Scientist: What surface does this binder cover on its target, the chaperone DnaJ from Eubacteriales? The target sequence, possibly just one domain, is: MDPYKVLGVSENASTEEIKRAYKNILNEYSRDGKPFSSRPLAEDVLNDANMAYDLLLNGGIYKEIRSYIDNNNISIAESKLNLLDLQNSAEWNYLMGFVYFKKGWFDQGIQHILKSTDLDPDNEEYLDTLDTLRKRSNEIANYYKKTNQNTPPQSGMNLCGGGGNPSGGSSGMC

The starting minibinder has 81 residues: KKSSRRDELVEELRKVYEKLARIFLSLLRFLGGSSASSESSSLDDIFSSASSNSEAYEAFEAFRRSFGAELARAYFERRRR

Predicted complex (target, then binder):
């Protein structure tokens, strides 16, 4: 998606021009924050506009938060995400999902990743993360199912999908 | 509208999540954990119930760490493309 093209503004547009363009789309395609059904594809237009606006206004902040997550600065990442509090942003939910996973809150991490894929269902990065969750969960389930049936628990889990790596701790989770 | 890929992944993840919850609950019981958590359908609740059993706690912490590491690895690989 090209967020400038979606909002109909130049790449040199000011923050105020971006806000005005977004507000004009809301006024044209929605009433009281909901899609106005008299316009064809109003929901799709509003969803695209919401994502474009979020990217233009908060894209720099999201890149900064991604950097904090990459460097394991989870407390800073969480603080910045909480300050934004953009519960209807796909990217916000996606990054909150990573924060929850790093804090050990598995269920909340999953729910936020799911919400990001609901808000932006064509985002390949979000879908790839959901697929990684599914694949890794299934590998772990199969490992414990096999261990409970036929072998005693092993010291440490080999969770690298390959199944042949005995040094699971040093190789991380692949 | 939602993609068919998204819908398939959500359904498959739901199935695997339920299987994981049952497996970790069984592991908690095997290691002497509370059977009162047997009514939980939440992995986070099951993991919290493991606090009184160090072997169960360590297994669940290894699981939590492995997801964090895998997600970071997958994220880093996608950014390199």
């Amino acid at each position: 998606m090209d967020p400038y093209k979606v909002l109909g503004v130049s790449e040199n547009a000011s923050t105020e021009e971006i806000k005005r363009a977004y507000k004009n789309i809301l006024n044209e395609y929605s009433r009281d924050g909901k899609p106005f059904s008299s316009r064809p594809l109003a929901e799709d237009v509003l969803n695209d506009a919401n994502m474009a606006y979020d990217l233009l206004l908060n894209g720099g902040i999201y890149k900064e938060i991604r950097s904090y997550i990459d460097n394991n600065n989870i407390s800073i990442a969480e603080s910045k995400l909480n300050l934004l509090d953009l519960q209807n942003s796909a990217e916000w939910n996606y990054l909150m999902g990573f924060v929850y996973f790093k804090k050990g809150w598995f269920d909340q991490g999953i729910q936020h990743i799911l919400k990001s894929t609901d808000l932006d269902p064509d985002n390949e990065e979000y879908l790839d993360t959901l697929d990684t969750l599914r694949k890794r969960s299934n590998e772990i389930a199969n490992y414990y199912k096999k261990t409970n049936q036929n072998t005693p628990p092993q010291s440490g889990m080999n969770l690298c999908g390959g199944g042949g790596n005995p040094s699971g701790g040093s190789s991380g989770m692949c | 509208k939602k993609s068919s890929r998204r819908d398939e992944l959500v359904e498959e993840l739901r199935k695997v999540y339920e299987k994981l919850a049952r497996i970790f609950l069984s592991l908690l019981r095997f290691l002497g954990g509370s059977s009162a958590s047997s009514e939980s359908s939440s992995l986070d609740d099951i993991f919290s119930s493991a606090s009184s059993n160090s072997e169960a706690y360590e297994a669940f912490e290894a699981f939590r760490r492995s997801f964090g590491a895998e997600l970071a690895r997958a994220y880093f690989e996608r950014r390199r493309r």

Colleague: It covers a largely helical surface, where hydrophobic side chains such as the target's F98, F106, L133 and I140 lie among charged and polar ones. The binder's first and third helices make most of the contacts, and its short second helix meets the target around D107. Every structure and outcome here is a prediction, with no binding measurements behind it.

Scientist: What does D44N do to the starting binder?

Colleague: It is computed to be unfavorable, so the start remains the working design. D44, in the second helix, lies against the target's W105 and hydrogen-bonds to the backbone of F106 and D107. Asparagine removes a negative charge close to D107 but loses the hydrogen bonds to that residue, as does the binder's neighboring L43. In this setting, that loss may outweigh the relief.

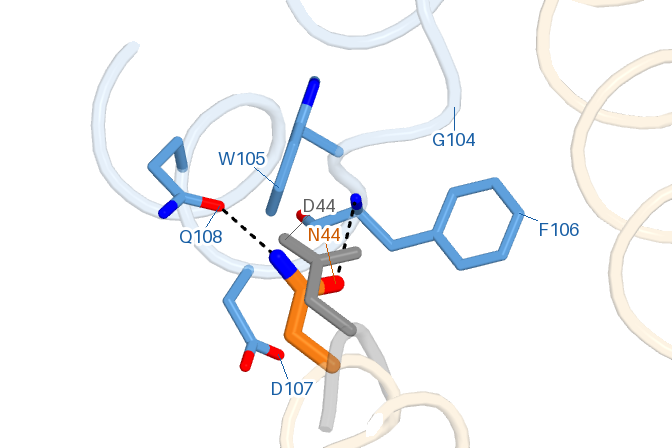
D44N near the target's W105, F106 and D107, with the old side chain gray, the new one orange and target residues blue. Dashes in these pictures mark polar contacts in a single prediction; the text counts only contacts that most of the models share.

Scientist: How about F30R with Y75R?

Colleague: The pair is computed to be favorable and enters the working design. In the first helix, F30 has no stable partner, whereas arginine hydrogen-bonds to the target's N148. In the third, Y75 touches the target's F98 and hydrogen-bonds to its R66. R75 still lies against F98 and forms salt bridges with the target's D70 and E125, which plausibly offset the nearby positive R66. Either edit could account for the gain.

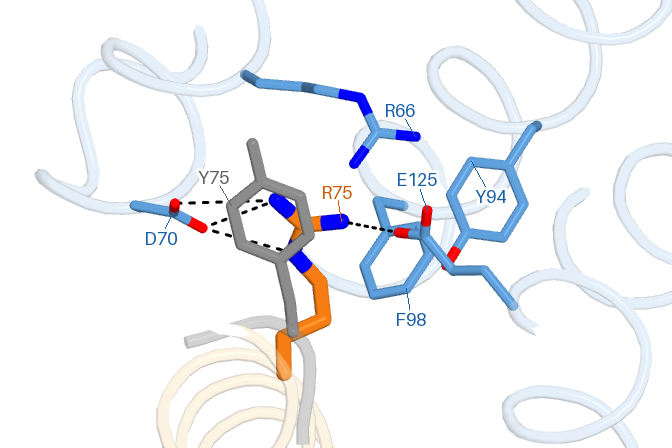
Y75R among the target's R66, D70, F98 and E125.

Scientist: And S3P, in the binder's opening loop?

Colleague: It is computed to be neutral and is not kept. Serine hydrogen-bonds to the backbone of the target's P121. Proline cannot donate such a bond and finds no other partner, so this peripheral contact appears dispensable.

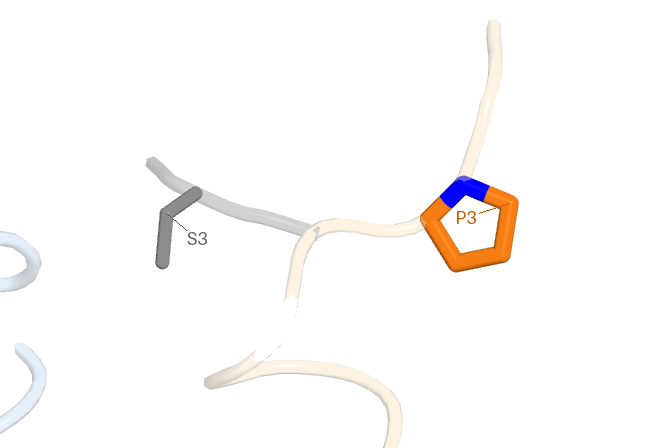
S3P, with the old binder laid onto the new pose and no target residue near enough to draw.

Scientist: What happens with R5Q, R6K and S66E?

Colleague: This variant is computed to be strongly unfavorable and is dropped. In the working design, the binder's R5 pairs with the target's D128, R6 hydrogen-bonds to T117 and the L114 backbone, and the binder's S66 hydrogen-bonds to R136. Glutamine lacks the charge, and lysine lacks arginine's broad hydrogen-bonding group. Those losses could matter, but the variant has no reliable placement on the target, and no single edit can be blamed.

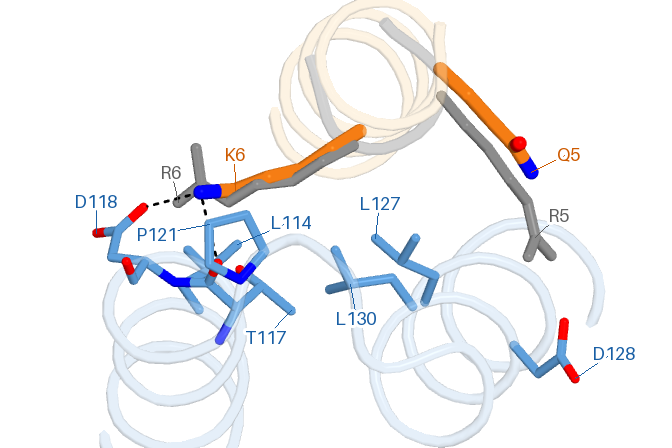
R6K and R5Q near the target's L114, T117, D118, L127 and D128.

Scientist: What about D44S?

Colleague: The substitution is computed to be unfavorable, so aspartate stays. Serine hydrogen-bonds to the target's D107 without repelling it, but gives up the contact with W105 and the bond to the F106 backbone. Removing the like charge is evidently not enough to help.

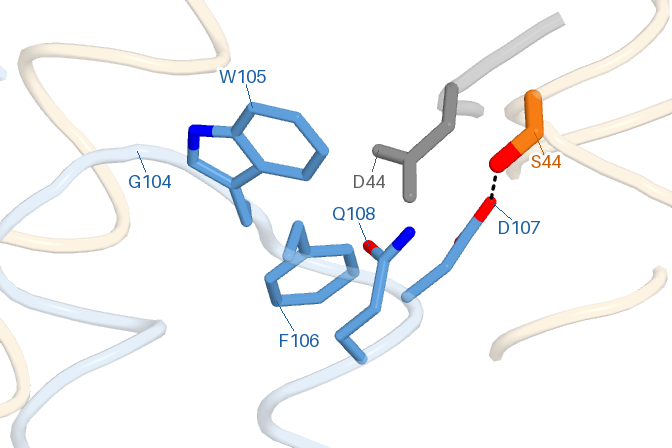
D44S beside the target's W105, F106 and D107.

Scientist: How do F63W and S66N fare?

Colleague: Together they are computed to be unfavorable and are left out. On the third helix, tryptophan retains phenylalanine's contacts with the target's F106 and I140 and also reaches P153. N66 loses serine's hydrogen bond to the target's R136, while the binder's F67 loses touch with F101. The larger ring may disturb nearby packing, or the lost bond may be responsible.

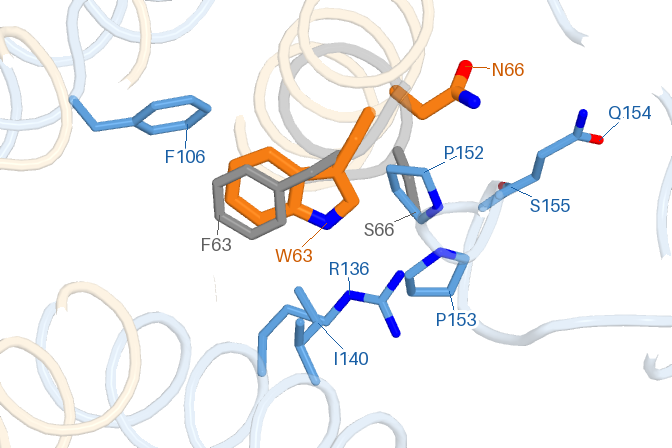
F63W and S66N near the target's F106, R136, I140 and P153.

Scientist: Suppose the edits are V16K, F24Y and F67L?

Colleague: That combination is computed to be very unfavorable and is discarded. The binder's V16 fits against the target's S137 and N138, F24 against Y144, and F67 against a patch including F101, F106 and L133. A long charged lysine, an added hydroxyl or a reshaped hydrophobic side chain could each upset the fit. With no trustworthy model of this complex, the cause stays open.

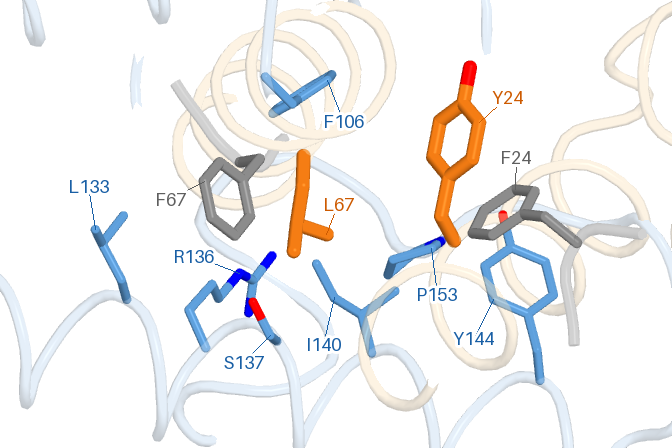
F67L and F24Y, laid onto the earlier design's pose, near the target's F106, L133, I140 and Y144.

Scientist: What does the charge reversal R78E do?

Colleague: It is computed to be favorable, and the working design takes it up. Late in the third helix, R78 touches the target's D128 and hydrogen-bonds to T132, while glutamate has no lasting partner in this variant. Elsewhere, the binder's Y17 regains contact with the target's F106 and D107, but other contacts disappear. The local chemistry does not explain the improvement.

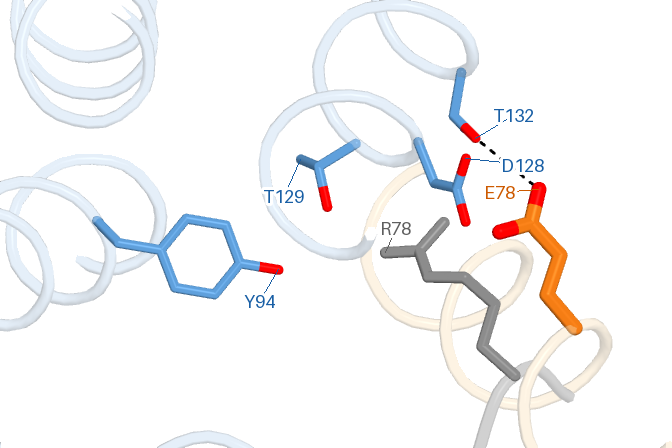
R78E near the target's D128, T129 and T132.

Scientist: And I23V, F67I and F76R together?

Colleague: The set is computed to be favorable, and all three are carried forward. V23 keeps isoleucine's contacts with the target's A141 and Y144, adds K145, and hydrogen-bonds through its backbone to N148. I67 holds on to the target's F106, R136 and I140 but releases F101 and L133. R76 loses phenylalanine's contact with the target's D70. The binder also shifts, so the smaller side chains at 23 and 67 may let it settle differently, though no edit is tested alone.

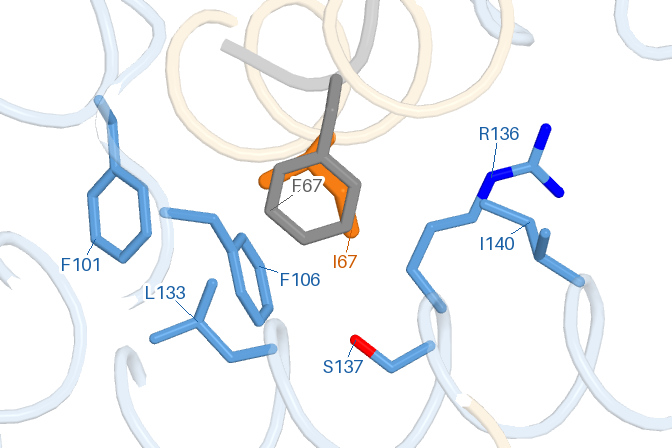
F67I among the target's F101, F106, L133, R136 and I140.

Scientist: What comes of G32T, D44N and Y57R?

Colleague: They are computed to be neutral as a group and are not adopted. Neither the binder's loop position 32 nor its third-helix position 57 touches the target consistently, before or after. N44 gives up the target's W105 and F106, but retains a backbone hydrogen bond to D107 and gains a bond to Q108.

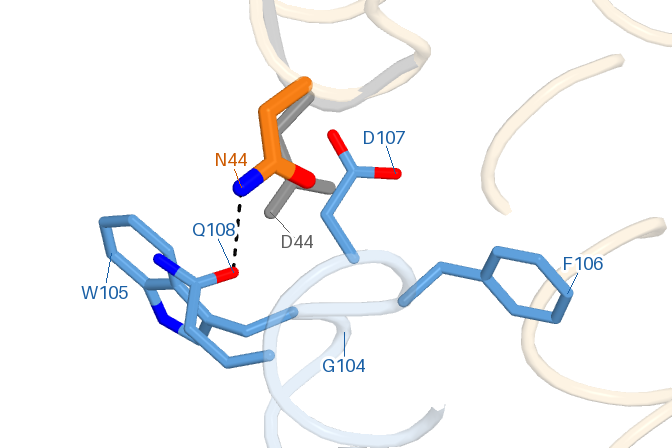
D44N near the target's W105, F106, D107 and Q108.

Scientist: What about D44N alone on this working design?

Colleague: Here it is computed to be neutral, and D44 remains. Asparagine again bonds to the target's D107 and Q108, so it needs no help from the other two edits. In the starting binder it formed neither bond, which may be why it carried a cost there. The same edit can act differently once its surroundings change.

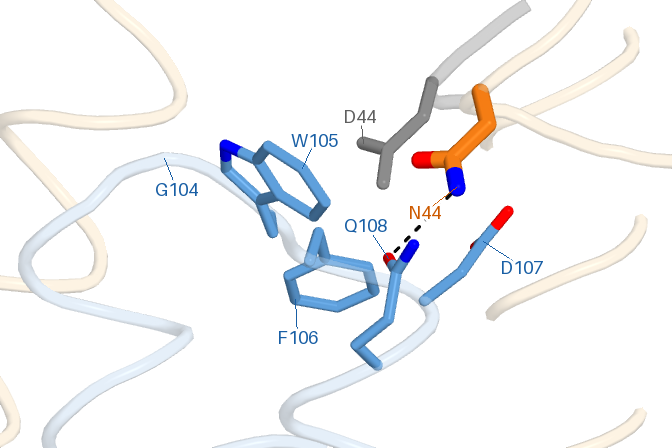
D44N on its own, beside the target's F106, D107 and Q108.

Scientist: How does A21V with E70A turn out?

Colleague: The effect is computed to be negligible, and neither is kept. Binder position 21 makes no regular contact as alanine or valine. The binder's E70 rests against the target's T132 and R136 without a salt bridge, and alanine still touches R136. The glutamate's charge seems to contribute little.

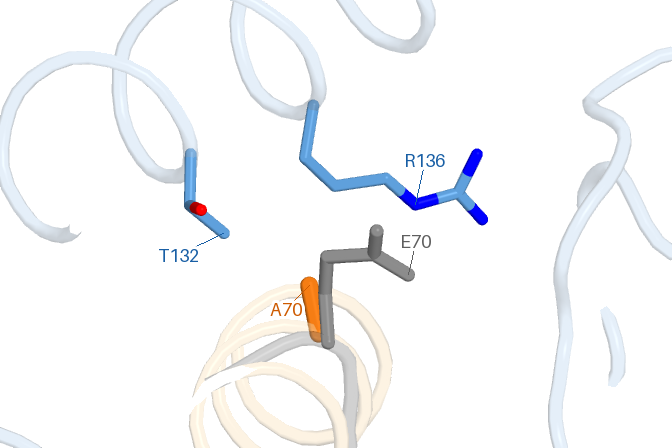
E70A next to the target's T132 and R136.

Scientist: And L13K with L71Q?

Colleague: This pair is computed to be highly unfavorable and is set aside. The binder's L13 contacts the target's I110 and R134, while L71 nestles against F98, F101 and L133. No dependable binding arrangement emerges for the variant. Polar groups are costly to bury among hydrophobic residues, and lysine would bring a positive charge near R134, so either edit is a plausible cause.

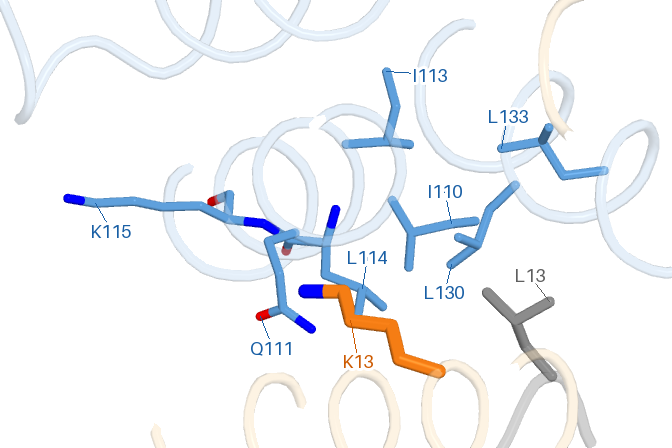
L13K, laid onto the earlier design's pose, near the target's I110, L114, L130 and L133.

Scientist: What about E12P, K19D and L27A, all in the first helix?

Colleague: They are computed to be unfavorable and go no further. P12 loses glutamate's salt bridge to the target's R134, and proline tends to disrupt helices. D19 trades lysine's hydrogen bonds with the target's N138 and N142 for a salt bridge with K145. A27 no longer reaches the target's Y144. The new charge pair apparently cannot make up for the rest.

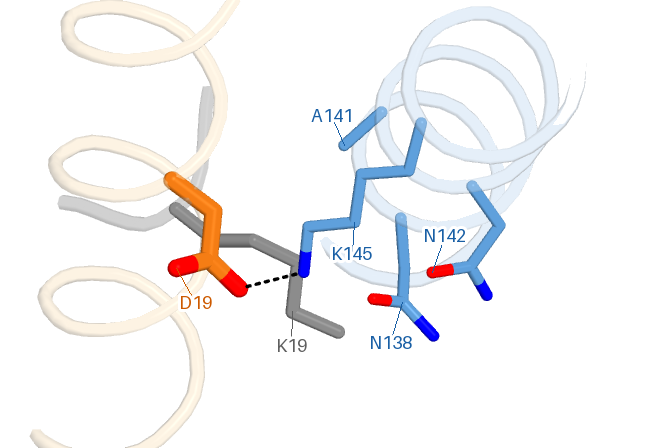
K19D near the target's N138, A141, N142 and K145.

Scientist: What do S3N and L9I change?

Colleague: The result is computed to be neutral, leaving the working design as it is. N3 keeps the hydrogen bond to the target's P121 and adds one to D122. I9 touches the target's L127, L130 and D131 just as leucine does. Some bonds vanish elsewhere, including the binder's E12 pairing with R134, so gains and losses may cancel.

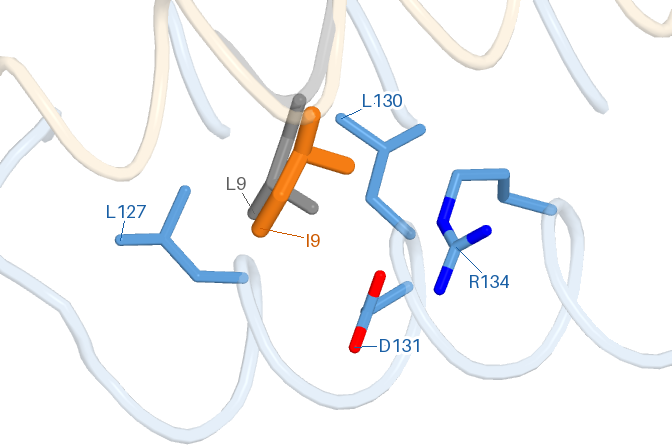
L9I against the target's L127, L130 and D131.

Scientist: How about E12W with V16N?

Colleague: That variant is computed to be strongly unfavorable and is not retained. Tryptophan replaces the charged partner of the target's R134 with a bulky ring, and asparagine puts a polar group where valine meets S137 and N138. The binder's position becomes too uncertain to assign contacts. Both variants that replace V16 fare very poorly, which hints at a need for valine's compact shape, but each carries other edits.

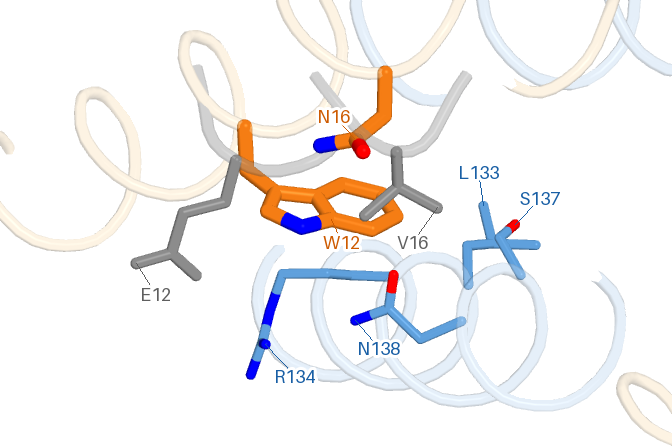
E12W and V16N near the target's R134, S137 and N138.

Scientist: And K1S with L71V?

Colleague: These are computed to be neutral and are passed over. The binder's K1 only grazes the target's P121, so serine has little to lose. V71 preserves leucine's contacts with the target's F98, F101 and L133. Set beside the variant containing L71Q, this suggests that hydrophobic character matters more here than exact size.

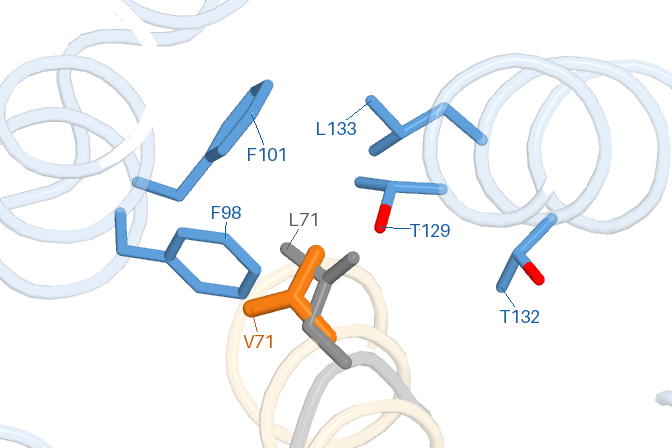
L71V against the target's F98, F101 and L133.

Scientist: What does L9A do?

Colleague: It is computed to be neutral, so leucine stays. Alanine still touches the target's L130 but not L127 or D131. Meanwhile, the binder's R5 gains a salt bridge with D131 and L13 reaches L133, so neighbors may compensate for the smaller side chain.

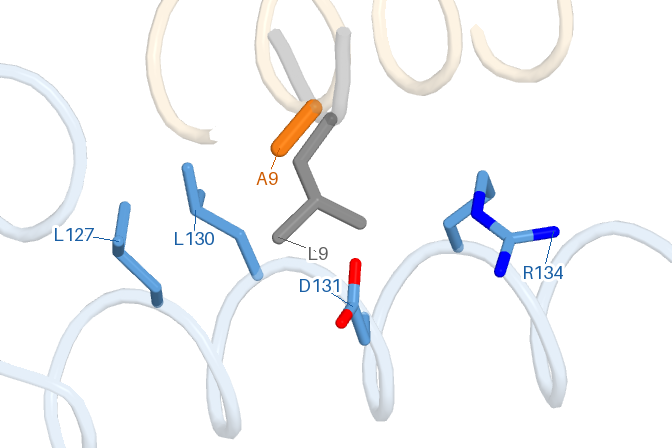
L9A near the target's L127, L130 and D131.

Scientist: Which design is best overall?

Colleague: The one carrying I23V, F30R, F67I, Y75R, F76R and R78E. It is computed to be far more favorable than the start, with a confidently modelled interface. Its sequence is: KKSSRRDELVEELRKVYEKLARVFLSLLRRLGGSSASSESSSLDDIFSSASSNSEAYEAFEAFRRSIGAELARARREERRR

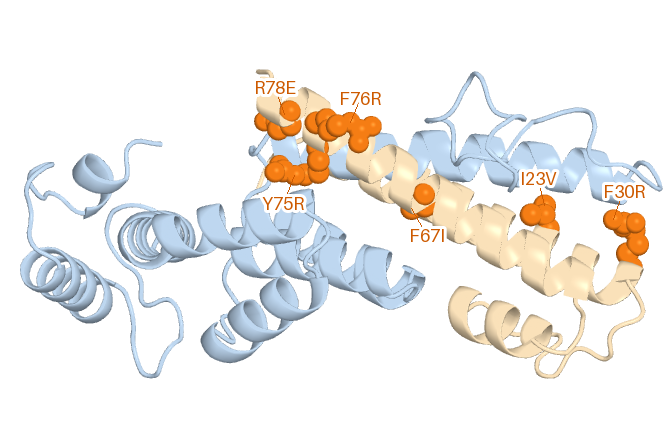
The final complex, with the target pale blue, the binder pale orange and side chains that differ from the start as orange spheres.

Scientist: So what does this target want from a binder?

Colleague: The predictions favor hydrophobic side chains along the middle of the interface: the binder's L13 against the target's I110, F63 and I67 against F106 and I140, leucine or valine at 71 against F98, F101 and L133, and V23, F24 and L27 along Y144. They also favor keeping the compact V16 against S137 and N138.

Around these, the best design places polar partners: the binder's R5 with the target's D128, R6 with T117 and D118, K19 with N138 and N142, and R75 with D70 and E125. At binder position 44, aspartate holds up throughout, asparagine depends on context and serine does worse. Glutamate is favored over arginine at 78, for unclear reasons, while binder positions 3 and 9 tolerate change.

The predictions argue against polar replacements at binder positions 13, 16 and 71, giving up the arginines at 5 and 6, extra bulk at 12 or 63, and proline within the first helix. Those warnings all come from combined edits, so they are less certain for any one position.